# Side-chain swaps in a minibinder for a bacterial pyrophosphatase

The target is a bacterial non-canonical purine NTP pyrophosphatase.

Target sequence: MKIMKYITFATTNQRKINEAKAALADFGITVETKGLEIDEIQSHDPVKIAKFKAAEAFRLTGAPVVITDTSWEFRALNGFPGGYMKDVASWLKPTDFINLLSDYDDKTVSFIESIVYQDENQIKIFSQKYDGLCVNKPRGEGNSIEQVAEFDGFTIAERHDQGGFSHDPKEYVWYQFANWYSKLEK

Starting binder: MKIELISKEVRRKSGYSSEKIFRKYRVVTDDGRRFTVYAEVDPDVLNIFIVDENGRRLNGVIIDVDDGMGNLLSEIEEYVRNLIEVLDRLR

Backbone model:
Amino acid sequence: MKIMKYITFATTNQRKINEAKAALADFGITVETKGLEIDEIQSHDPVKIAKFKAAEAFRLTGAPVVITDTSWEFRALNGFPGGYMKDVASWLKPTDFINLLSDYDDKTVSFIESIVYQDENQIKIFSQKYDGLCVNKPRGEGNSIEQVAEFDGFTIAERHDQGGFSHDPKEYVWYQFANWYSKLEK
Amino acid sequence: MKIELISKEVRRKSGYSSEKIFRKYRVVTDDGRRFTVYAEVDPDVLNIFIVDENGRRLNGVIIDVDDGMGNLLSEIEEYVRNLIEVLDRLR
């Protein structure tokens, strides 16, 4: 008989909750969710944004917690927009992203997914960066950036139409977190 | 596990008062798997990521270090061991 492990995931995003539950189940970790409204800071440094978000989640829950954070960058635009993509994508049309890059040969766009764990003693961040291309014609159904950000031949919007984004297990940050946390004392 | 420092580079970024240390390690596991580990060290964090034998970047870990960097090699070892365990589990 194993002692059941629990982790509080502070998020309101149901898709992310489903991903976490699926990944952590294989490691005997039960996900408890809290729908906290957490203020986010503005910074060009995605690590700083992620650390602040985890610290606020920990302060509000008073217990060990995990959060996720996503940031984006266009290589030709010196890392714009970083952690601001949620707002930027709500304001811009898909073609606006294409036009921002029209004078540049480098069409590289990336997103960085981070899982941030914090307890009384430590903060630990697991991260992965995915590199793709900003295409010259929007494709699929999704928000503005999702229609133009292509990874392995498909935009994110197209992947939604095809059953979602496929995770390479070797690069899946939830597995890295789950294995580490399963051995963490307390 | 064998961890060997391959290179060390110190950079001062424009507009910053502190230096950043970039270290590259060769890691060979007990079963002969080989990785290249990059470590970026600054006062508040240790940022580690791994490249496999084919040059593919795997995920990374960032550790908030409140009391300094006395155990960089042990953190690299812990993270590489964690990755190996995940890879073996997914077989």
């Amino acid at each position: 008989m194993k002692i059941m492990k629990y982790i509080t995931f502070a998020t309101t995003n149901q898709r992310k909750i489903n991903e976490a539950k699926a990944a952590l189940a294989d490691f005997g970790i039960t996900v408890e969710t809290k729908g906290l409204e957490i203020d986010e800071i503005q910074s060009h440094d995605p690590v700083k944004i992620a650390k602040f978000k985890a610290a606020e989640a920990f302060r509000l829950t008073g217990a060990p917690v995990v959060i996720t954070d996503t940031s984006w960058e266009f290589r030709a635009l010196n890392g714009f927009p970083g952690g601001y993509m949620k707002d930027v994508a709500s304001w811009l049309k898909p073609t606006d992203f294409i036009n921002l890059l029209s004078d540049y040969d480098d069409k590289t766009v990336s997103f960085i997914e981070s899982i941030v764990y914090q307890d009384e003693n430590q903060i630990k961040i697991f991260s992965q960066k995915y590199d793709g291309l900003c295409v010259n014609k929007p494709r699929g159904e999704g928000n503005s950036i999702e229609q133009v950000a292509e990874f392995d031949g498909f935009t994110i919007a197209e992947r939604h139409d095809q059953g979602g984004f496929s995770h390479d297990p070797k690069e899946y940050v939830w597995y890295q977190f789950a294995n580490w946390y399963s051995k963490l004392e307390k | 596990m064998k961890i060997e420092l391959i290179s060390k580079e110190v950079r001062r970024k424009s507009g910053y008062s502190s230096e950043k240390i970039f270290r590259k390690y060769r890691v060979v596991t007990d079963d002969g798997r080989r990785f290249t580990v990059y470590a970026e060290v600054d006062p508040d964090v240790l940022n580690i990521f791994i490249v496999d034998e084919n040059g593919r970047r795997l995920n990374g870990v960032i550790i908030d270090v409140d009391d300094g960097m006395g155990n960089l090699l042990s953190e690299i070892e812990e993270y590489v061991r964690n990755l190996i365990e995940v890879l073996d589990r997914l077989r």

Every structure and binding outcome here comes from computation, with no experimental measurement behind it.

## The binder's strands and helix

Trial 1 combines p.Gly60His and p.Asn82Trp, and predicted affinity decreases sharply. In the starting binder, Gly60 on strand 5 pairs its backbone with target Ser127. Binder Asn82, on the helix, hydrogen-bonds to target Asn179 and the backbones of Gln176 and Trp180. The variant has no reliable pose. Either bulky ring could crowd a close contact, and the start remains the working design.

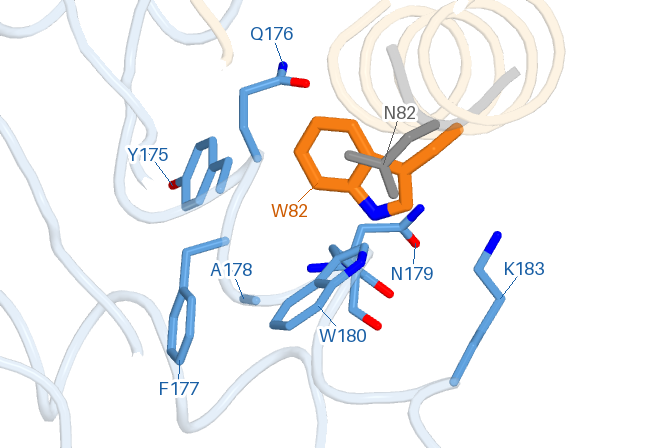
Binder p.Asn82Trp, overlaid on the earlier pose near target Gln176, Asn179 and Trp180, with the old side chain gray, the new one orange and target residues blue. Throughout, dashed lines are the polar contacts of just the one model drawn; the text follows the consensus of the predictions, so the two can differ.

In trial 2, p.Tyr38Val and p.Glu78Asp bring a predicted gain. Binder position 38, on strand 3, has no lasting target contact with either side chain. On the helix, Glu78 grazes target Lys124 and Trp180, and the shorter Asp loses even that. Binder Leu83 newly packs against target Lys170, but the contacts offer little explanation for the gain. Both swaps enter the working design.

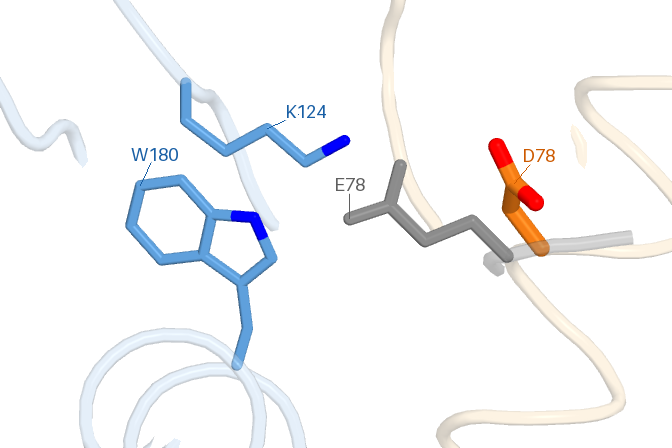
Binder p.Glu78Asp with target Lys124 and Trp180.

Trial 3 tests p.Asn47His, which is predicted to be neutral. Neither side chain at this position on binder strand 4 consistently reaches the target, which probably explains the indifference. Asn stays.

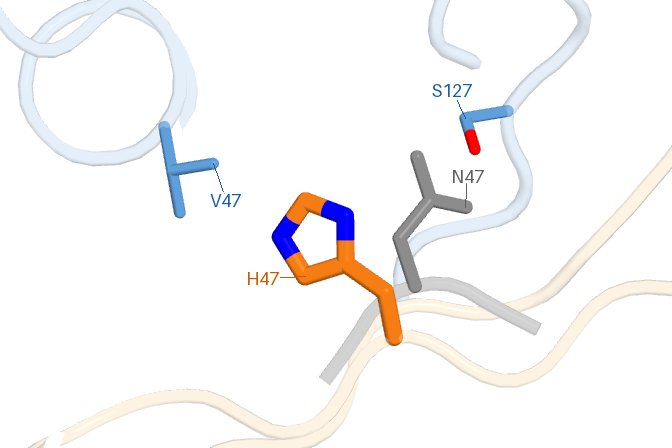
Binder p.Asn47His with target Val47 and Ser127.

## Around target Lys170 to Lys183

Trial 4 makes p.Leu83Ala, and the predicted effect is negative. From the binder's helix, Leu83 packs on target Lys170 and Gln176, whereas Ala only brushes Gln176. Binder Leu87 also loses Lys170. Long polar side chains offer nonpolar stems to pack against, and a methyl group is probably too short to use them. Leu is retained.

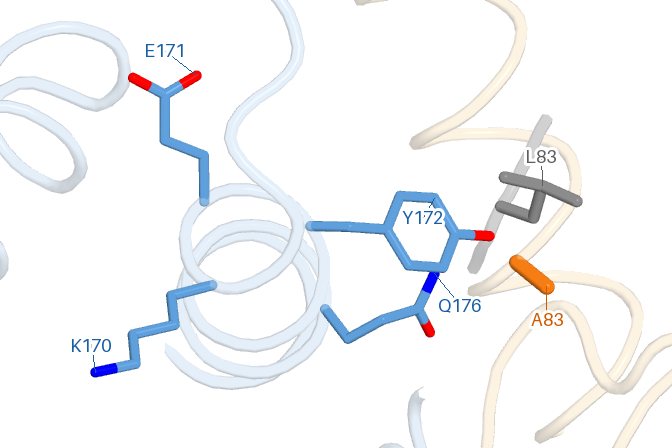
Binder p.Leu83Ala with target Lys170 and Gln176.

With p.Leu58Phe in trial 5, predicted affinity decreases. Leu58, on binder strand 5, rests against target Glu171, while Phe makes only glancing contact with target Gln128 and Gln176. The binder shifts, and despite some new contacts, its Gly60 loses the backbone pairing with target Ser127. The rigid ring may be hard to fit without disturbing the strand, and the swap is dropped.

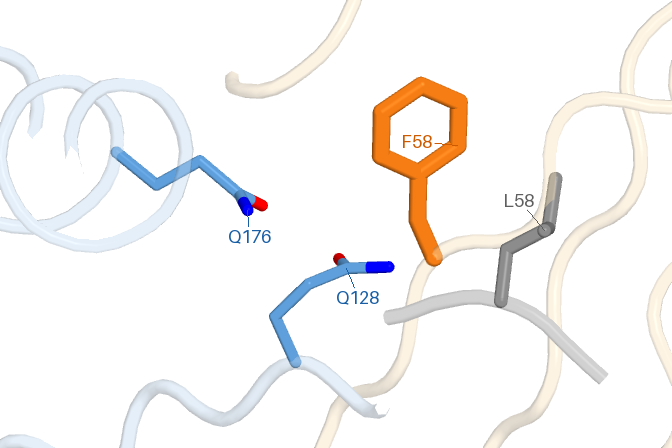
Binder p.Leu58Phe with target Gln128 and Gln176, the old binder overlaid on the new pose.

Trial 6 pairs p.Leu83Gln with p.Glu85Leu on the helix, for a large predicted loss. No dependable pose emerges. Gln puts a polar group where binder Leu83 packs, and Leu cannot reproduce binder Glu85's hydrogen bond to target Asn179 or its salt bridge to Lys183. Either change could be responsible, and neither is kept.

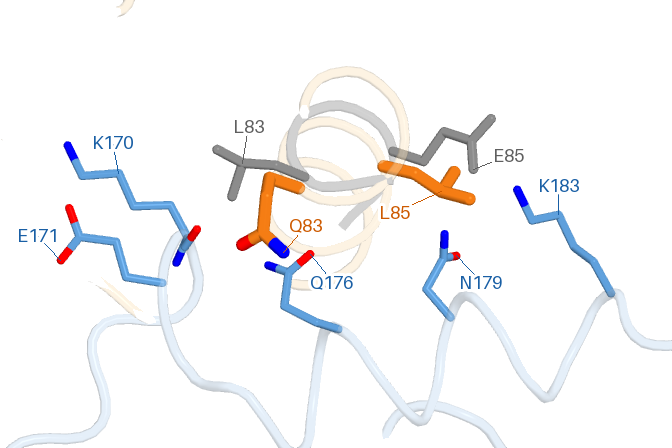
Binder p.Leu83Gln and p.Glu85Leu, overlaid on the earlier pose near target Lys170, Gln176, Asn179 and Lys183.

In trial 7, p.Glu85Lys and p.Arg89Phe are predicted to be strongly deleterious. Binder Lys85 replaces the salt bridge with a positive charge close to target Lys183. Further along the helix, Phe89 keeps Arg's packing on target Phe27 and adds Asp26 and Tyr175, while binder Asn82 loses a hydrogen bond to target Gln176. Repulsion is a plausible cause, though the swaps are not tested separately. The working design stands.

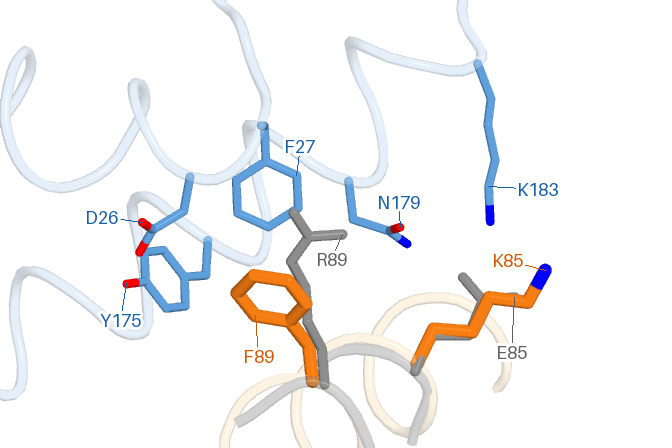
Binder p.Glu85Lys and p.Arg89Phe with target Asp26, Phe27, Tyr175 and Lys183, the old binder overlaid on the new pose.

## The loop facing target Lys129

Trial 8 introduces p.Ile50Tyr and p.Arg57Asp, and the predicted effect is strongly negative. Tyr50, on binder strand 4, just reaches target Lys170, where Ile had no stable contact. In the binder's loop, Arg57 packs on target Lys129, but the short Asp holds no contact. Binder Val86 also leaves target Gln176. Lost packing may contribute, and both swaps are discarded.

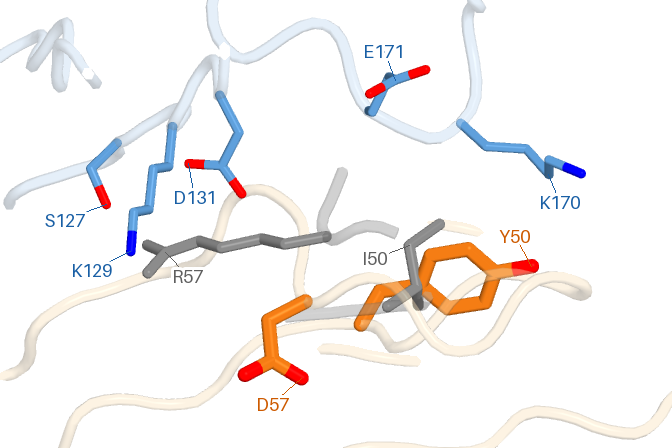
Binder p.Ile50Tyr and p.Arg57Asp with target Lys129 and Lys170.

Trial 9 joins p.Arg57Glu to p.Leu83Tyr, and predicted affinity increases. The contacts do not explain it: binder Glu57 only grazes target Lys129, and binder Tyr83 touches target Lys170 and Gln176 more lightly than Leu. Removing a positive charge near Lys129 might help, but that alone does not ensure a gain, as the Asp57 variant shows. The pair is carried into the working design.

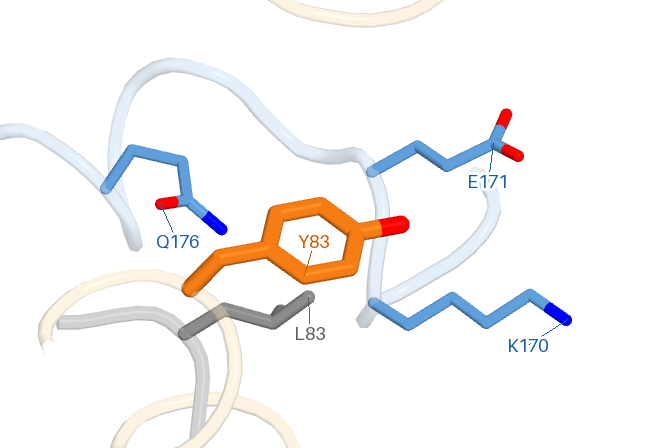
Binder p.Leu83Tyr with target Lys170, Glu171 and Gln176.

For p.Leu58Ile and p.Asn59Ala in trial 10, the predicted effect is neutral. Binder position 58 now pairs its backbone with target Lys129, and Ile keeps that pairing while adding a backbone hydrogen bond to target Gln128. Binder Ala59 trades Asn's hydrogen bond to the target Ser127 backbone for packing on Gln128. These changes may offset each other, and neither is adopted.

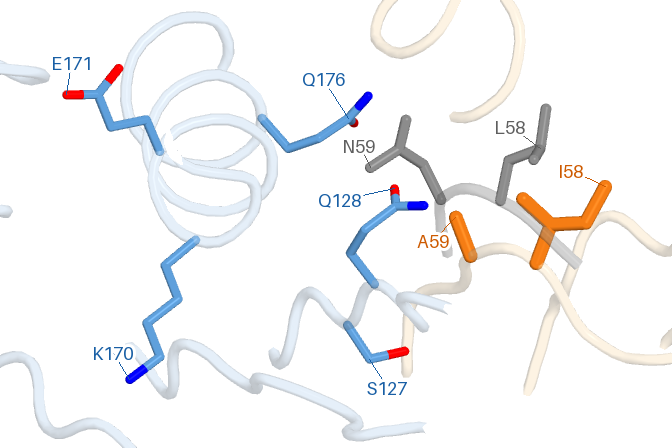
Binder p.Leu58Ile and p.Asn59Ala with target Ser127 and Gln128.

In trial 11, p.Glu57Gln and p.Leu58Ile leave predicted affinity about the same. Binder Gln57 skims target Ser127 and Lys129, and Ile58 makes the same backbone bonds as in trial 10. The negative charge at binder position 57 therefore seems dispensable. The working design is unchanged.

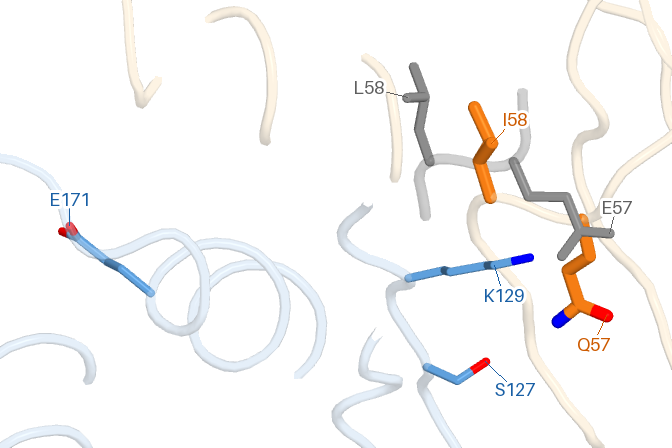
Binder p.Glu57Gln and p.Leu58Ile with target Ser127 and Lys129.

Trial 12 makes p.Glu57Phe, which is predicted to be beneficial. Where binder Glu57 hardly meets target Lys129, Phe packs against target Ile112, Ser127 and Lys129. The broad ring probably covers nonpolar surface on Ile112 and the lysine stem that Glu leaves exposed. The gain belongs to this swap alone, and Phe57 joins the working design.

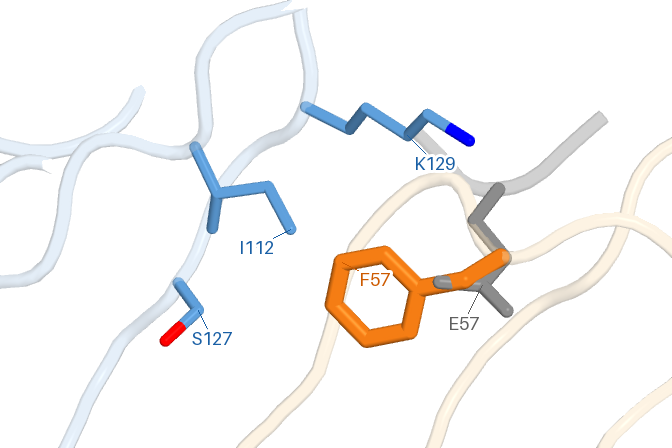
Binder p.Glu57Phe with target Ile112, Ser127 and Lys129.

## Along strand 5 and the end of the helix

Trial 13 couples p.Phe57Arg with p.Leu90Tyr, giving a predicted loss. Binder Arg57 hydrogen-bonds to target Ser127 but gives up the ring's packing. At the helix end, binder Leu90 sits against target Tyr172 and Tyr175. Its replacement keeps Tyr175, exchanges Tyr172 for Phe27 and Pro169, and hydrogen-bonds to Asp26. Trial 12 makes the missing Phe a likely cause, leaving Tyr90's own effect uncertain. Neither swap is kept.

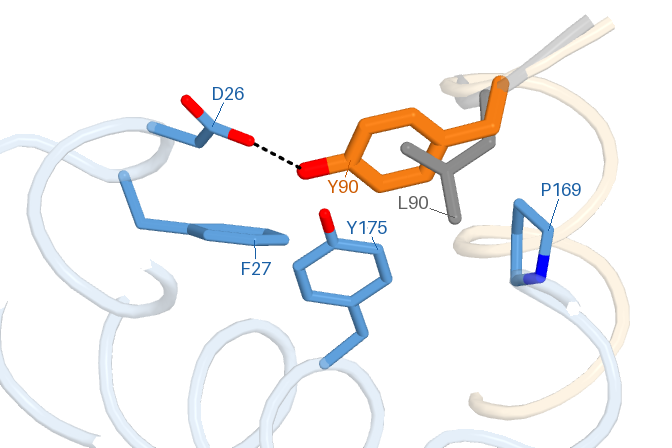
Binder p.Leu90Tyr with target Asp26, Phe27, Pro169 and Tyr175, the old binder overlaid on the new pose.

With p.Leu58His and p.Leu87Phe in trial 14, predicted affinity decreases steeply. Binder His58 still pairs with target Lys129 and gains packing and a hydrogen bond with Glu171, but loses the backbone bond to Gln128 that Leu makes in the current working design. On the helix, binder position 87 moves from target Tyr172 to Lys170. Binder Phe57 also loses target Ser127. As in trial 5, a ring at position 58 may unsettle the strand, though Phe87 could contribute. Both leucines stay.

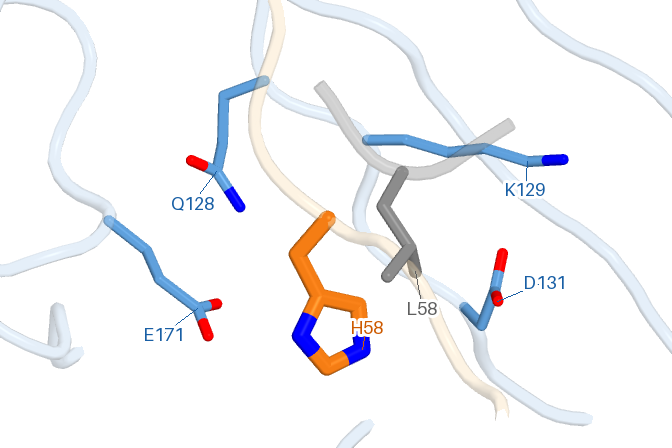
Binder p.Leu58His with target Gln128, Lys129 and Glu171.

Trial 15 tries p.Ile63Arg and p.Tyr83Glu, with a strongly negative predicted effect. The complex can no longer be placed with confidence. Ile63, on binder strand 5, packs against target Lys124, so Arg could bring like charges together. Glu puts a charge where binder Tyr83 lightly touches target Gln176. The two effects cannot be separated, and both swaps are set aside.

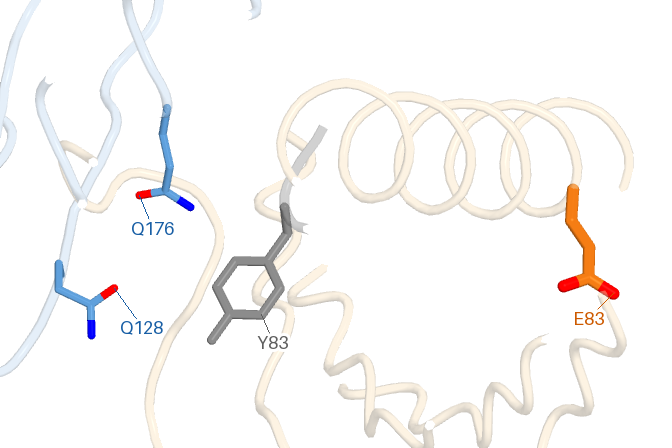
Binder p.Tyr83Glu, overlaid on the earlier pose near target Gln128 and Gln176.

In trial 16, p.Val45Glu and p.Gly60Phe produce a large predicted loss. On binder strand 4, Val45 only brushes target Lys51. Glu forms a salt bridge with it and packs on target Val47, but also approaches the negative target Asp45. Binder Phe60 retains its backbone pairing with target Ser127 and packs on Ile112, Ser127 and Gln128. The pose shifts, and binder Phe57 loses Ser127, suggesting that the rings compete for one patch. Charge repulsion may add to the cost, and the pair is dropped.

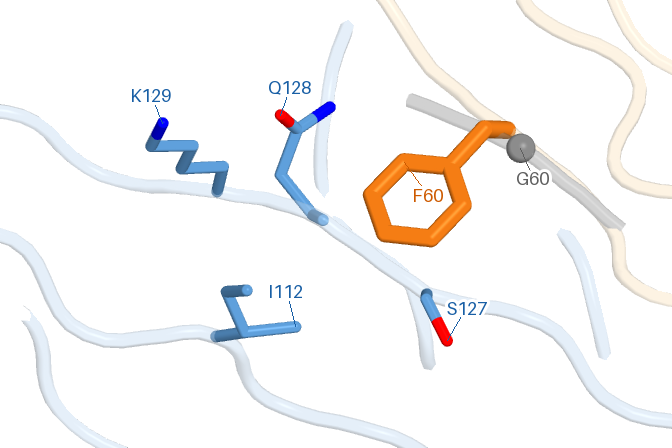
Binder p.Gly60Phe with target Ile112, Ser127 and Gln128.

In trial 17, p.Asn59Tyr and p.Ile62Val on strand 5 are predicted to be highly deleterious. Binder Asn59 by now hydrogen-bonds to target Gln128, Gln176 and the Ser127 backbone, while Tyr keeps only the packing on Gln128. Binder Val62 preserves Ile's contacts with target Val47 and Ile125, and binder Leu87 loses target Tyr172. Since the Ala59 variant was tolerated earlier, Tyr's bulk may matter as well as the lost bonds, and a looser fit from Val is also possible. Neither swap is adopted.

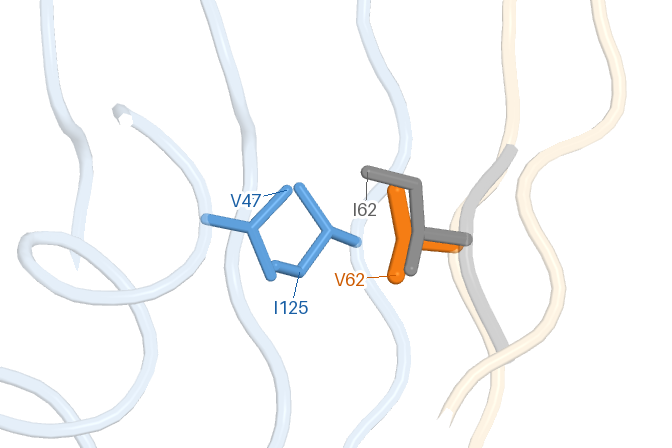
Binder p.Ile62Val with target Val47 and Ile125.

## The interface as a whole

The best design is the working design from trial 12, carrying p.Tyr38Val, p.Arg57Phe, p.Glu78Asp and p.Leu83Tyr relative to the start. Its predicted affinity increases greatly over the starting binder's, and its interface is modelled with confidence.

Final binder: MKIELISKEVRRKSGYSSEKIFRKYRVVTDDGRRFTVVAEVDPDVLNIFIVDENGRFLNGVIIDVDDGMGNLLSEIEDYVRNYIEVLDRLR

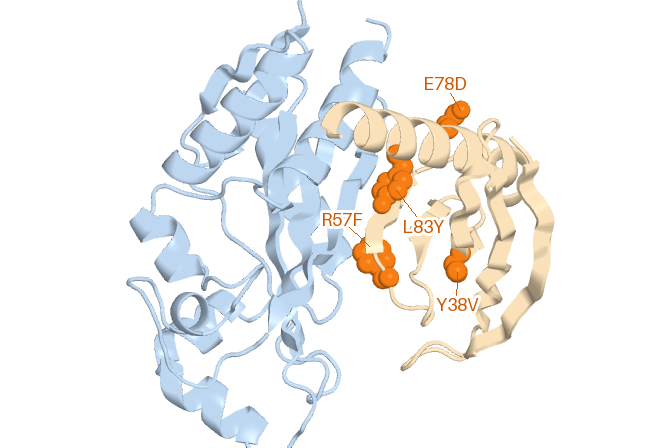
The whole final complex, with the target pale blue, the binder pale orange and side chains that differ from the start shown as orange spheres.

The predictions favor a binder strand that pairs with the target's, through the backbones of binder Leu58, Gly60 and Ile62 against target Lys129, Ser127 and Ile125. An aromatic ring at binder position 57, covering target Ile112 and Lys129, is the best-supported improvement. Beside it, the models favor an aliphatic residue at 58, a compact one at 59 and Gly at 60. Nonpolar binder residues 61 to 63 pack along the target, and binder Asp64 forms a salt bridge with target Lys51.

On the binder's helix, the favored pattern is Asn82 for hydrogen bonds around target Asn179, Glu85 opposite target Lys183, and a large, mostly nonpolar residue at 83. Binder Val86, Leu87 and Leu90 cover the surface around target Tyr172 and Tyr175, while binder Arg89 reaches target Asp26 and Phe27.

The predictions argue against Phe at binder position 58 and Ala at 83. With less certainty, because these swaps come in pairs, they also disfavor His at 58, rings at 59, 60 or 82, Gln or Glu at 83, and loss of the acid at 85. They favor added packing that leaves the strand pairing and the helix's polar contacts in place.